The target is a SpoIIAA-like protein from Lentibacter. Its binding site combines a partly hydrophobic helical surface with neighboring loops that offer acidic side chains and exposed backbone.

Target sequence: MPVTYEILDAPEAVLARYTGVVSLSEITTMFRDYMRDDCFSLSRPHIADIRDFDSQNVGFAEIYSLFSMYGRCYSETGERMRVAIIAPNEVAFGMSRIFENLTEQSDWASTAIFESLDDAKTWIKTNTCTAP

Starting binder, a nanobody: EVQLVESGGGLVKPGGSLRLSCAASGFTEFIKYMAWFRQAPGKEREFVSAIDFKGNTYYADSVKGRFTISRDNAKNSLYLQMNSLRAEDTAVYYCAAIFDNKDVTPPSNWHKWGQGTLVTVSS

A model of the two together, with the target as the first chain:
């Protein structure tokens, strides 16, 4: 499977791993599978591991389509989608930067880009919603 | 944006029946549950019944055996068949949708609401 998800407990997150050449339809199928998972939660943060991702089939139009789909899920709910992207050592690359810029202009999502899983997990811990 | 429009309310005598409908439009793919709530004058909005995307149904104790929730996925419509109506069933009935896996009974957990349809049970 070129993109898969896993529910993590510590910290609580859904981890999506992208490996090789991945299409928009494969990404949207993975997200729909997660949405139907009994563990789905609007408040659960996302980790997107794209370190092994070949983005040749994913350009601006595909990223905008993903952003729009996530917006249909999250923008009407009052919940903020939190996304940590683990990208290659090079500066946050085209697709990650495009997605980050789109979410920065939104009122329903927060995106941050990291080089490691540990840093992504730390960001998720410090941005969790704490009950008063 | 998901929009919900209720219909089918009206005046009915005790012991009578009504069927409420709720038409859902917009991007409905992400709806986890749909429900009926009701609010009587001077009272808080209370849970009546819910149905999930798998077809599992949930009912408040006060309506079990008298009300039946159902949906038609092809029409994106939710229904409430209300039988053996009583004066205490008089209320504005609301259709609701939730996009999350949360407890269905608190009104605060629900994300989208219709405008309501009035049901009056009176001699």
């Amino acid at each position: 499977m070129p993109v898969t998800y896993e529910i993590l407990d510590a910290p609580e997150a859904v981890l999506a791993r992208y490996t090789g050449v991945v299409s928009l339809s494969e990404i949207t199928t993975m997200f729909r599978d997660y949405m139907r998972d009994d563990c789905f939660s609007l408040s659960r943060p996302h980790i997107a591991d794209i370190r092994d991702f070949d983005s040749q089939n994913v350009g601006f139009a595909e990223i905008y389509s993903l952003f729009s789909m996530y917006g249909r899920c999250y923008s009407e709910t009052g919940e903020r989608m939190r996304v940590a992207i683990i990208a290659p050592n090079e500066v946050a690359f085209g697709m990650s930067r495009i997605f980050e810029n789109l979410t920065e202009q939104s009122d329903w999502a927060s995106t941050a880009i990291f080089e490691s899983l540990d840093d992504a997990k730390t960001w998720i811990k410090t941005n969790t919603c704490t009950a008063p | 944006e998901v929009q919900l429009v209720e219909s089918g309310g009206g005046l009915v005598k005790p012991g009578g029946s009504l069927r409420l409908s709720c038409a859902a439009s917009g991007f409905t793919e992400f709806i986890k549950y749909m429900a009926w709530f009701r609010q009587a004058p001077g009272k808080e909005r209370e849970f009546v019944s819910a149905i999930d995307f798998k077809g599992n149904t949930y009912y408040a104790d006060s309506v079990k055996g008298r009300f039946t929730i159902s949906r038609d996925n092809a029409k994106n419509s939710l229904y409430l068949q209300m039988n053996s109506l009583r004066a205490e069933d008089t209320a504005v009935y609301y259709c609701a949708a939730i996009f999350d896996n949360k407890d269905v009974t608190p009104p605060s957990n629900w994300h989208k609401w219709g405008q309501g349809t009035l049901v009056t049970v009176s001699s």

Residues are numbered sequentially along each chain, not by an antibody scheme. Every structure and every effect on binding described here comes from computation, not experiment.

Q: In CDR3, binder Phe99 rests on target Thr77, and binder Lys112 forms a salt bridge with target Glu76. What follows from mutating Phe99 to Leu and Lys112 to Ser?

A: The pair is predicted to be deleterious relative to the start, which remains the working design. No reliable bound structure emerges. Reduced packing, the missing charge or both could be responsible.

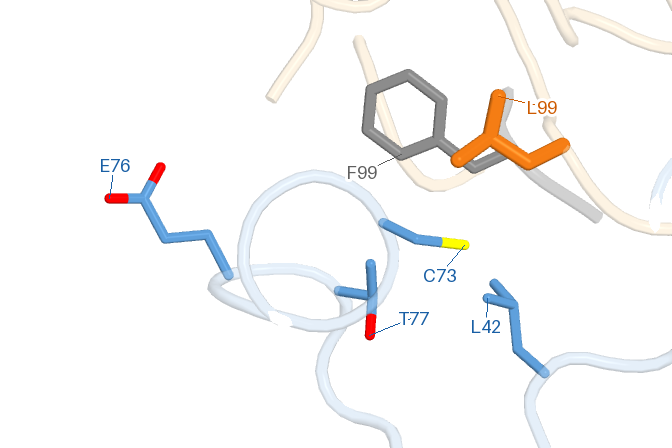
Phe99 to Leu, with the old side chain gray, the new one orange, and target Leu42, Cys73, Glu76 and Thr77 blue. Throughout, dashed lines are the polar contacts of just the one model drawn; the description keeps to bonds found in a majority of the models.

Q: Binder Asp100, in CDR3, touches target Ser41 and Leu42 and hydrogen-bonds to the Leu42 backbone. How does Asp100 to Met fare?

A: It is predicted to be strongly deleterious. The variant cannot be placed with confidence, but methionine probably fails to replace the carboxylate as a hydrogen-bond acceptor.

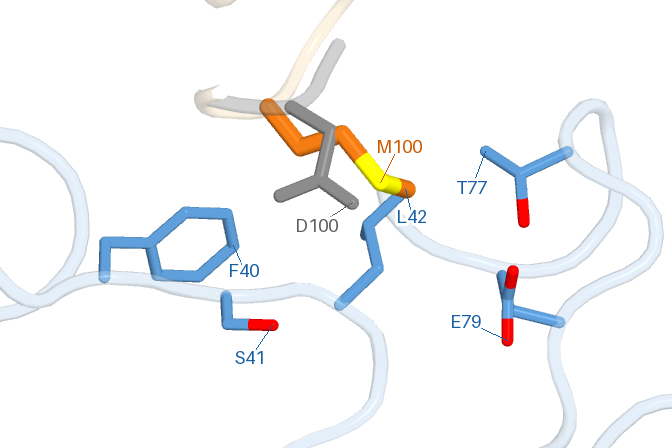
Asp100 to Met, overlaid on the earlier pose, with target Phe40, Ser41 and Leu42.

Q: CDR2's Lys54 pairs with target Asp38, while CDR3's Asn101 hydrogen-bonds to the backbone of target Asp38 and Phe40. What about Lys54 to His with Asn101 to Leu?

A: A large deleterious effect is predicted, and the binding geometry is uncertain. Histidine is mostly uncharged and leucine's side chain cannot hydrogen-bond, so either mutation might be at fault.

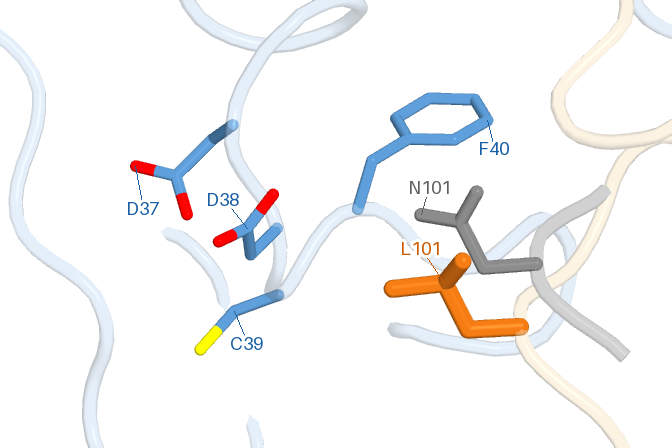
Asn101 to Leu, with target Asp37, Asp38, Cys39 and Phe40.

Q: Binder Lys32, in CDR1, donates a hydrogen bond to the backbone of target Met35. What does Lys32 to Arg do?

A: This mutation is predicted to be beneficial and joins the working design. Arginine keeps that bond, adds one to the target's Asp37 backbone and lies against target Phe40. Its broad, flat guanidinium group seems to suit a spot offering both carbonyls and a ring. Nearby, binder Asp100 loses contact with target Ser41 and sits near the like-charged target Glu79, while binder Asn101 loses its bond to Phe40.

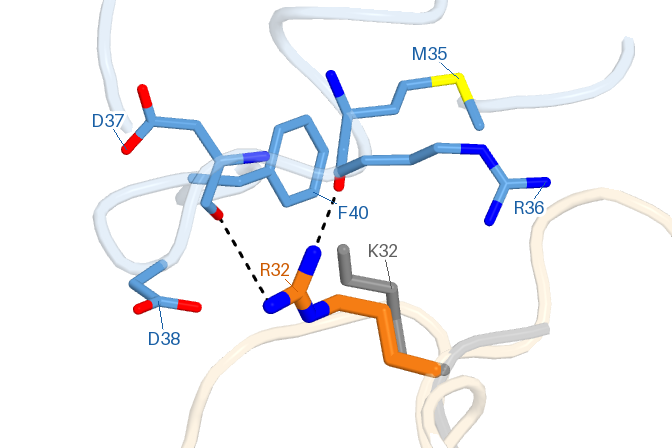
Lys32 to Arg, with target Met35, Asp37 and Phe40.

Q: CDR1's Phe30 nestles among target Phe31, Met35, Met69 and Cys73. What is the effect of Phe30 to Thr?

A: The variant is predicted to be strongly deleterious. No dependable model of the complex results, but a small, polar threonine would presumably leave this hydrophobic patch poorly covered.

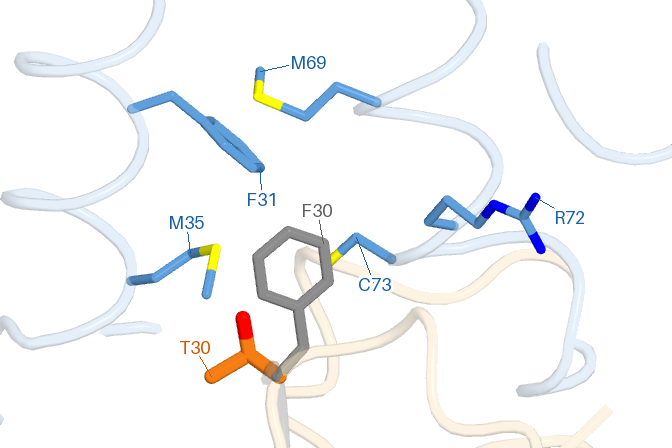
Phe30 to Thr, overlaid on the earlier pose, with target Phe31, Met35, Met69 and Cys73.

Q: Binder Phe99 touches target Thr77, and binder Asp100 bonds to the target's Leu42 backbone near Glu79. What happens with Phe99 to Ser plus Asp100 to Asn?

A: Together they are predicted to be highly deleterious, leaving the binder's placement unclear. Any relief of charge repulsion is apparently outweighed by the lost ring, a weaker hydrogen-bond acceptor or both.

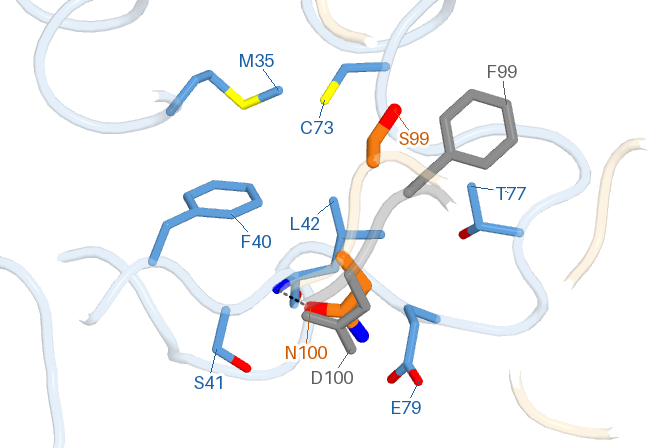
Phe99 to Ser and Asp100 to Asn, with target Leu42, Thr77 and Glu79.

Q: Phe53, in CDR2, lies against target Arg36. How does Phe53 to Glu compare?

A: It is predicted to be deleterious, with no trustworthy bound arrangement. Although glutamate could in principle pair with arginine, a ring's flat surface may serve better here.

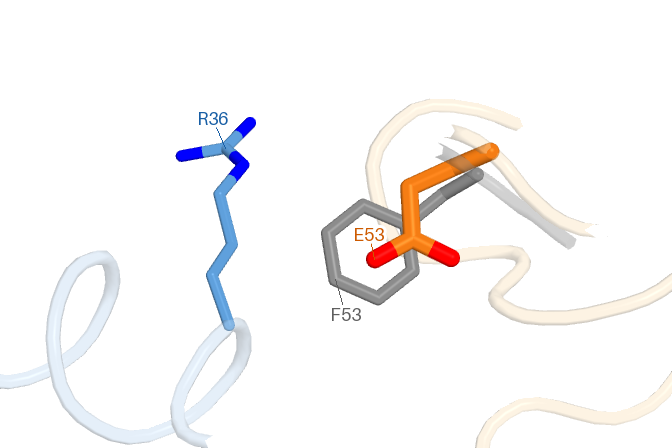
Phe53 to Glu, with target Arg36.

Q: Binder Asp100 both touches target Leu42 and bonds to its backbone. What does Asp100 to Phe bring?

A: The prediction is strongly deleterious, and the new contacts cannot be read reliably. Extra hydrophobic bulk appears to be no substitute for a short side chain that accepts a hydrogen bond.

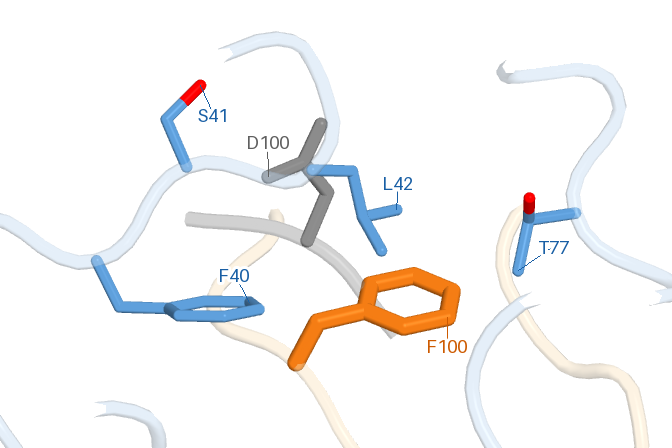
Asp100 to Phe, with target Phe40, Ser41, Leu42 and Thr77.

Q: CDR1's Phe27 leans on target Arg72. What comes of Phe27 to Glu?

A: This one is predicted to be roughly neutral and is not kept. Glutamate also rests on Arg72, suggesting that the ring is dispensable. Elsewhere, binder Asn101 regains its bond to target Phe40, while binder Arg32 loses its bond to target Asp37.

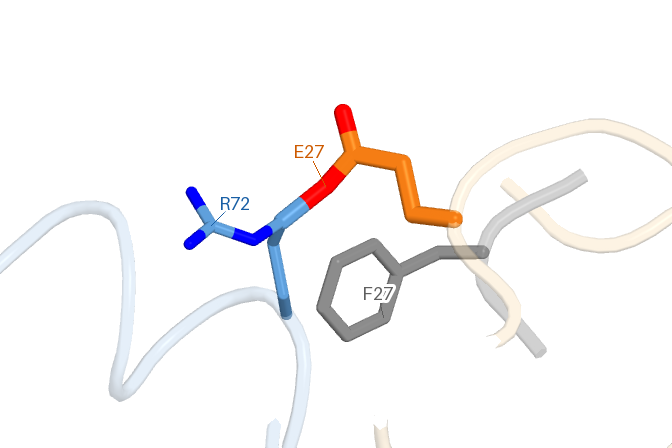
Phe27 to Glu, with target Arg72.

Q: Binder Phe99 contacts target Thr77. What does Phe99 to Trp do on its own?

A: It is predicted to be beneficial, and the working design takes it up. Tryptophan spans target Cys73, Glu76 and Thr77, so its larger ring probably fills this surface more completely. Binder Val2 now touches Glu76, binder Asn101 touches target Phe40 and bonds to its backbone, and binder Asp100 is no longer close to target Glu79.

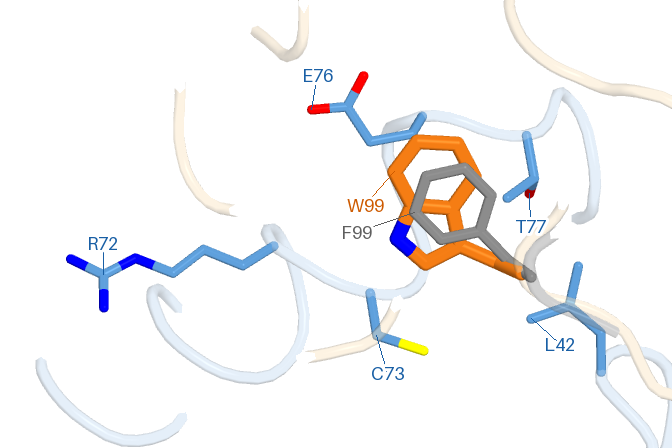
Phe99 to Trp, with target Cys73, Glu76 and Thr77.

Q: Binder Phe27 sits against target Arg72, whereas CDR3's Ile98 has no consistent target contact. What about Phe27 to Pro with Ile98 to Leu?

A: The combination is predicted to be beneficial, and both mutations are carried forward. Proline still meets Arg72, and Leu98 makes no lasting contact. Binder Glu29 gains a salt bridge to Arg72 while giving up its packing against target Arg32. A shift in loop shape could explain the gain, but neither mutation can be credited alone.

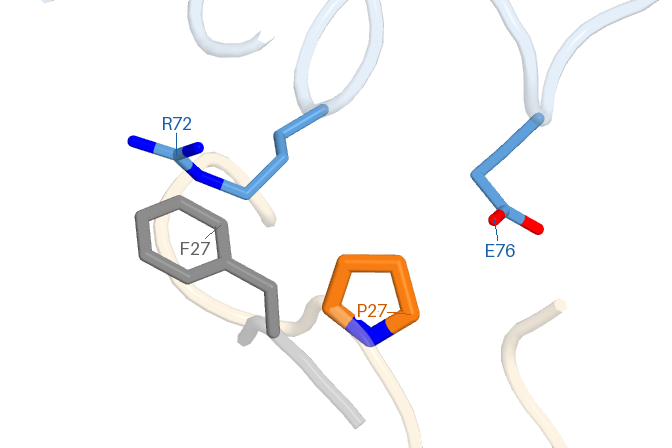
Phe27 to Pro, with target Arg72 and Glu76.

Q: Binder Asn101 now bonds to the backbone of target Asp38 and Phe40 and rests on the latter. How does Asn101 to Arg fare?

A: A deleterious effect is predicted. Arginine keeps the Asp38 backbone bond and lies along that residue, but lets go of Phe40. The compact amide likely fits this loop better.

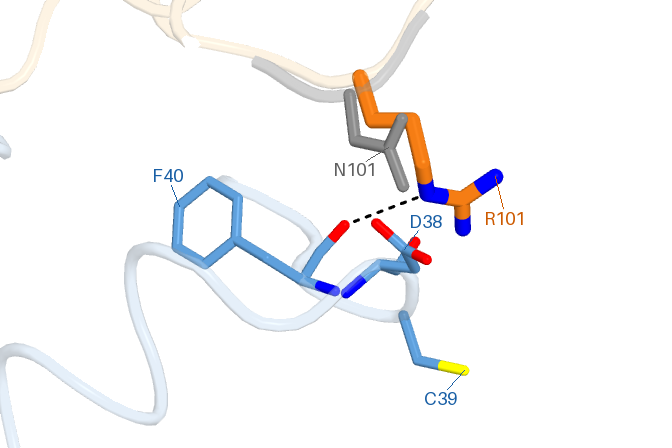
Asn101 to Arg, with target Asp38, Cys39 and Phe40.

Q: Binder Trp99 covers target Cys73, Glu76 and Thr77, and binder Lys112 pairs with Glu76. What follows from Trp99 to Tyr with Lys112 to Val?

A: This variant is predicted to be deleterious. Tyrosine reaches only Thr77, and valine has no stable hold on the target. Binder Val2 also parts from Glu76, and binder Glu29 loses its bridge to target Arg72. The smaller ring and the lost charge may both contribute.

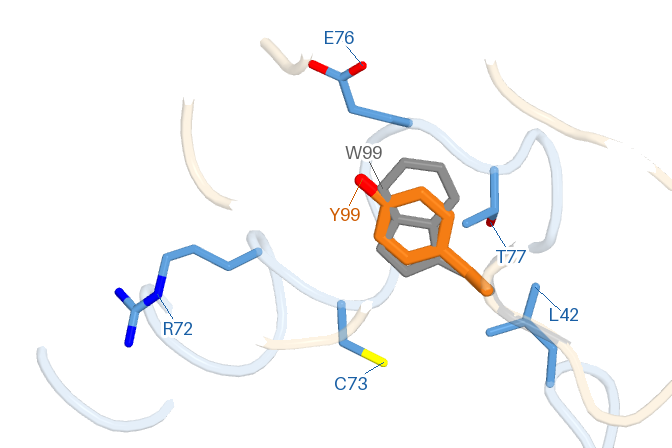
Trp99 to Tyr, with target Cys73, Glu76 and Thr77.

Q: Binder Leu98, near the start of CDR3, makes no persistent contact with the target. What does Leu98 to Pro do?

A: It is predicted to be severely deleterious, with no convincing bound structure. Target contacts do not explain this. Proline may distort the backbone that positions the neighboring CDR3 residues.

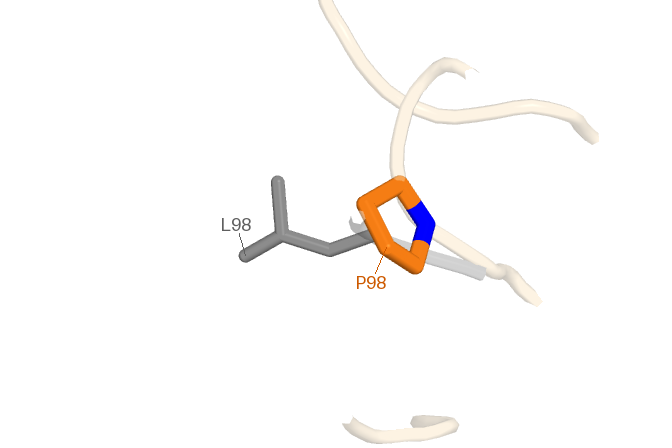
Leu98 to Pro, overlaid on the earlier pose, with no target residue near enough to draw.

Q: Binder Asp100 still rests on target Leu42 and bonds to its backbone. What about Asp100 to Ala?

A: Alanine is predicted to be strongly deleterious, and the complex is poorly defined. Since small and large nonpolar replacements all fare badly, the lost hydrogen bond is a likelier cause than crowding.

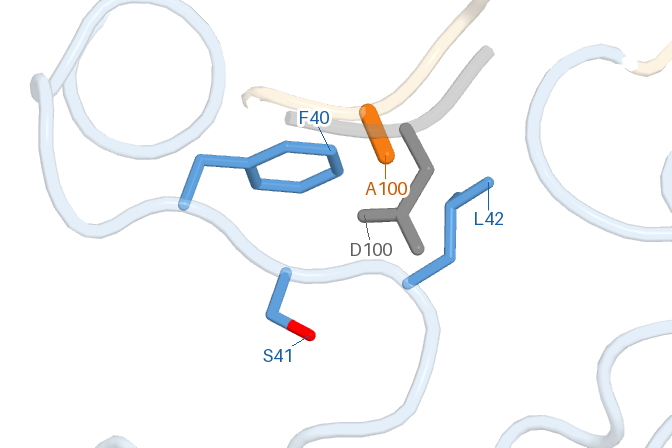
Asp100 to Ala, with target Phe40, Ser41 and Leu42.

Q: Binder Arg32 bonds to the target's Met35 backbone and lies against target Phe40. What is the effect of Arg32 to Phe?

A: The mutation is predicted to be highly deleterious. The ring still touches Phe40, but the Met35 bond disappears, as does the bond from binder Asn101 to Phe40. Packing alone seems insufficient where lysine and arginine can both donate a hydrogen bond.

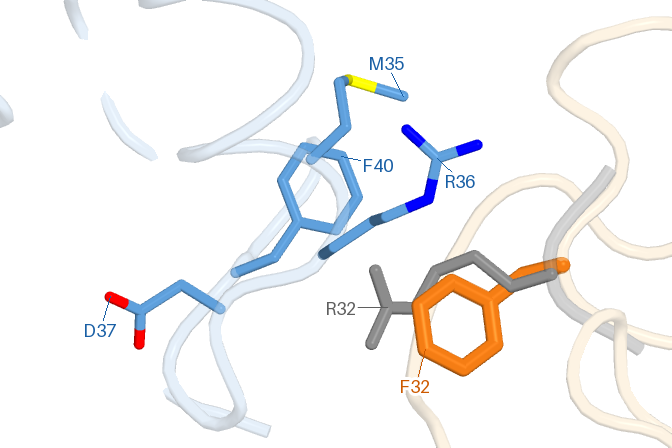
Binder Arg32 to Phe, with target Met35, Arg36, Asp37 and Phe40.

The best design overall carries Phe27 to Pro, Lys32 to Arg, Ile98 to Leu and Phe99 to Trp. Together these are predicted to be strongly beneficial relative to the start, with moderate confidence in the modelled interface.

Final sequence: EVQLVESGGGLVKPGGSLRLSCAASGPTEFIRYMAWFRQAPGKEREFVSAIDFKGNTYYADSVKGRFTISRDNAKNSLYLQMNSLRAEDTAVYYCAALWDNKDVTPPSNWHKWGQGTLVTVSS

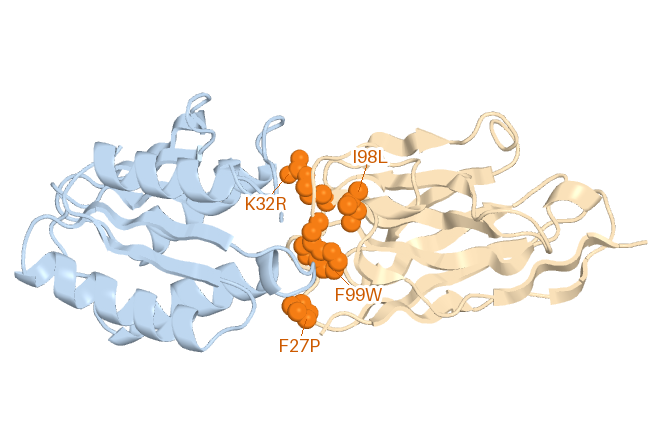
The final complex, with the target pale blue, the binder pale orange and side chains that differ from the start as orange spheres.

Against this target, the predictions favor aromatic anchors combined with hydrogen bonds to exposed backbone. Binder Phe30 covers the hydrophobic helical patch, and Trp99 spans target Cys73, Glu76 and Thr77. The backbone bonds are best supplied by arginine at binder position 32, aspartate at 100 and asparagine at 101.

Around this core, the models favor keeping binder Phe53 against target Arg36. They also retain salt bridges from binder Glu29, Lys54 and Lys112, though no variant isolates their value. Binder position 27 is tolerant, with proline favored in the company of Leu98. The changes to avoid, by these predictions, are shrinking the aromatic anchors, replacing the backbone-bonding side chains with nonpolar ones, and placing glutamate at binder position 53, proline at 98 or arginine at 101.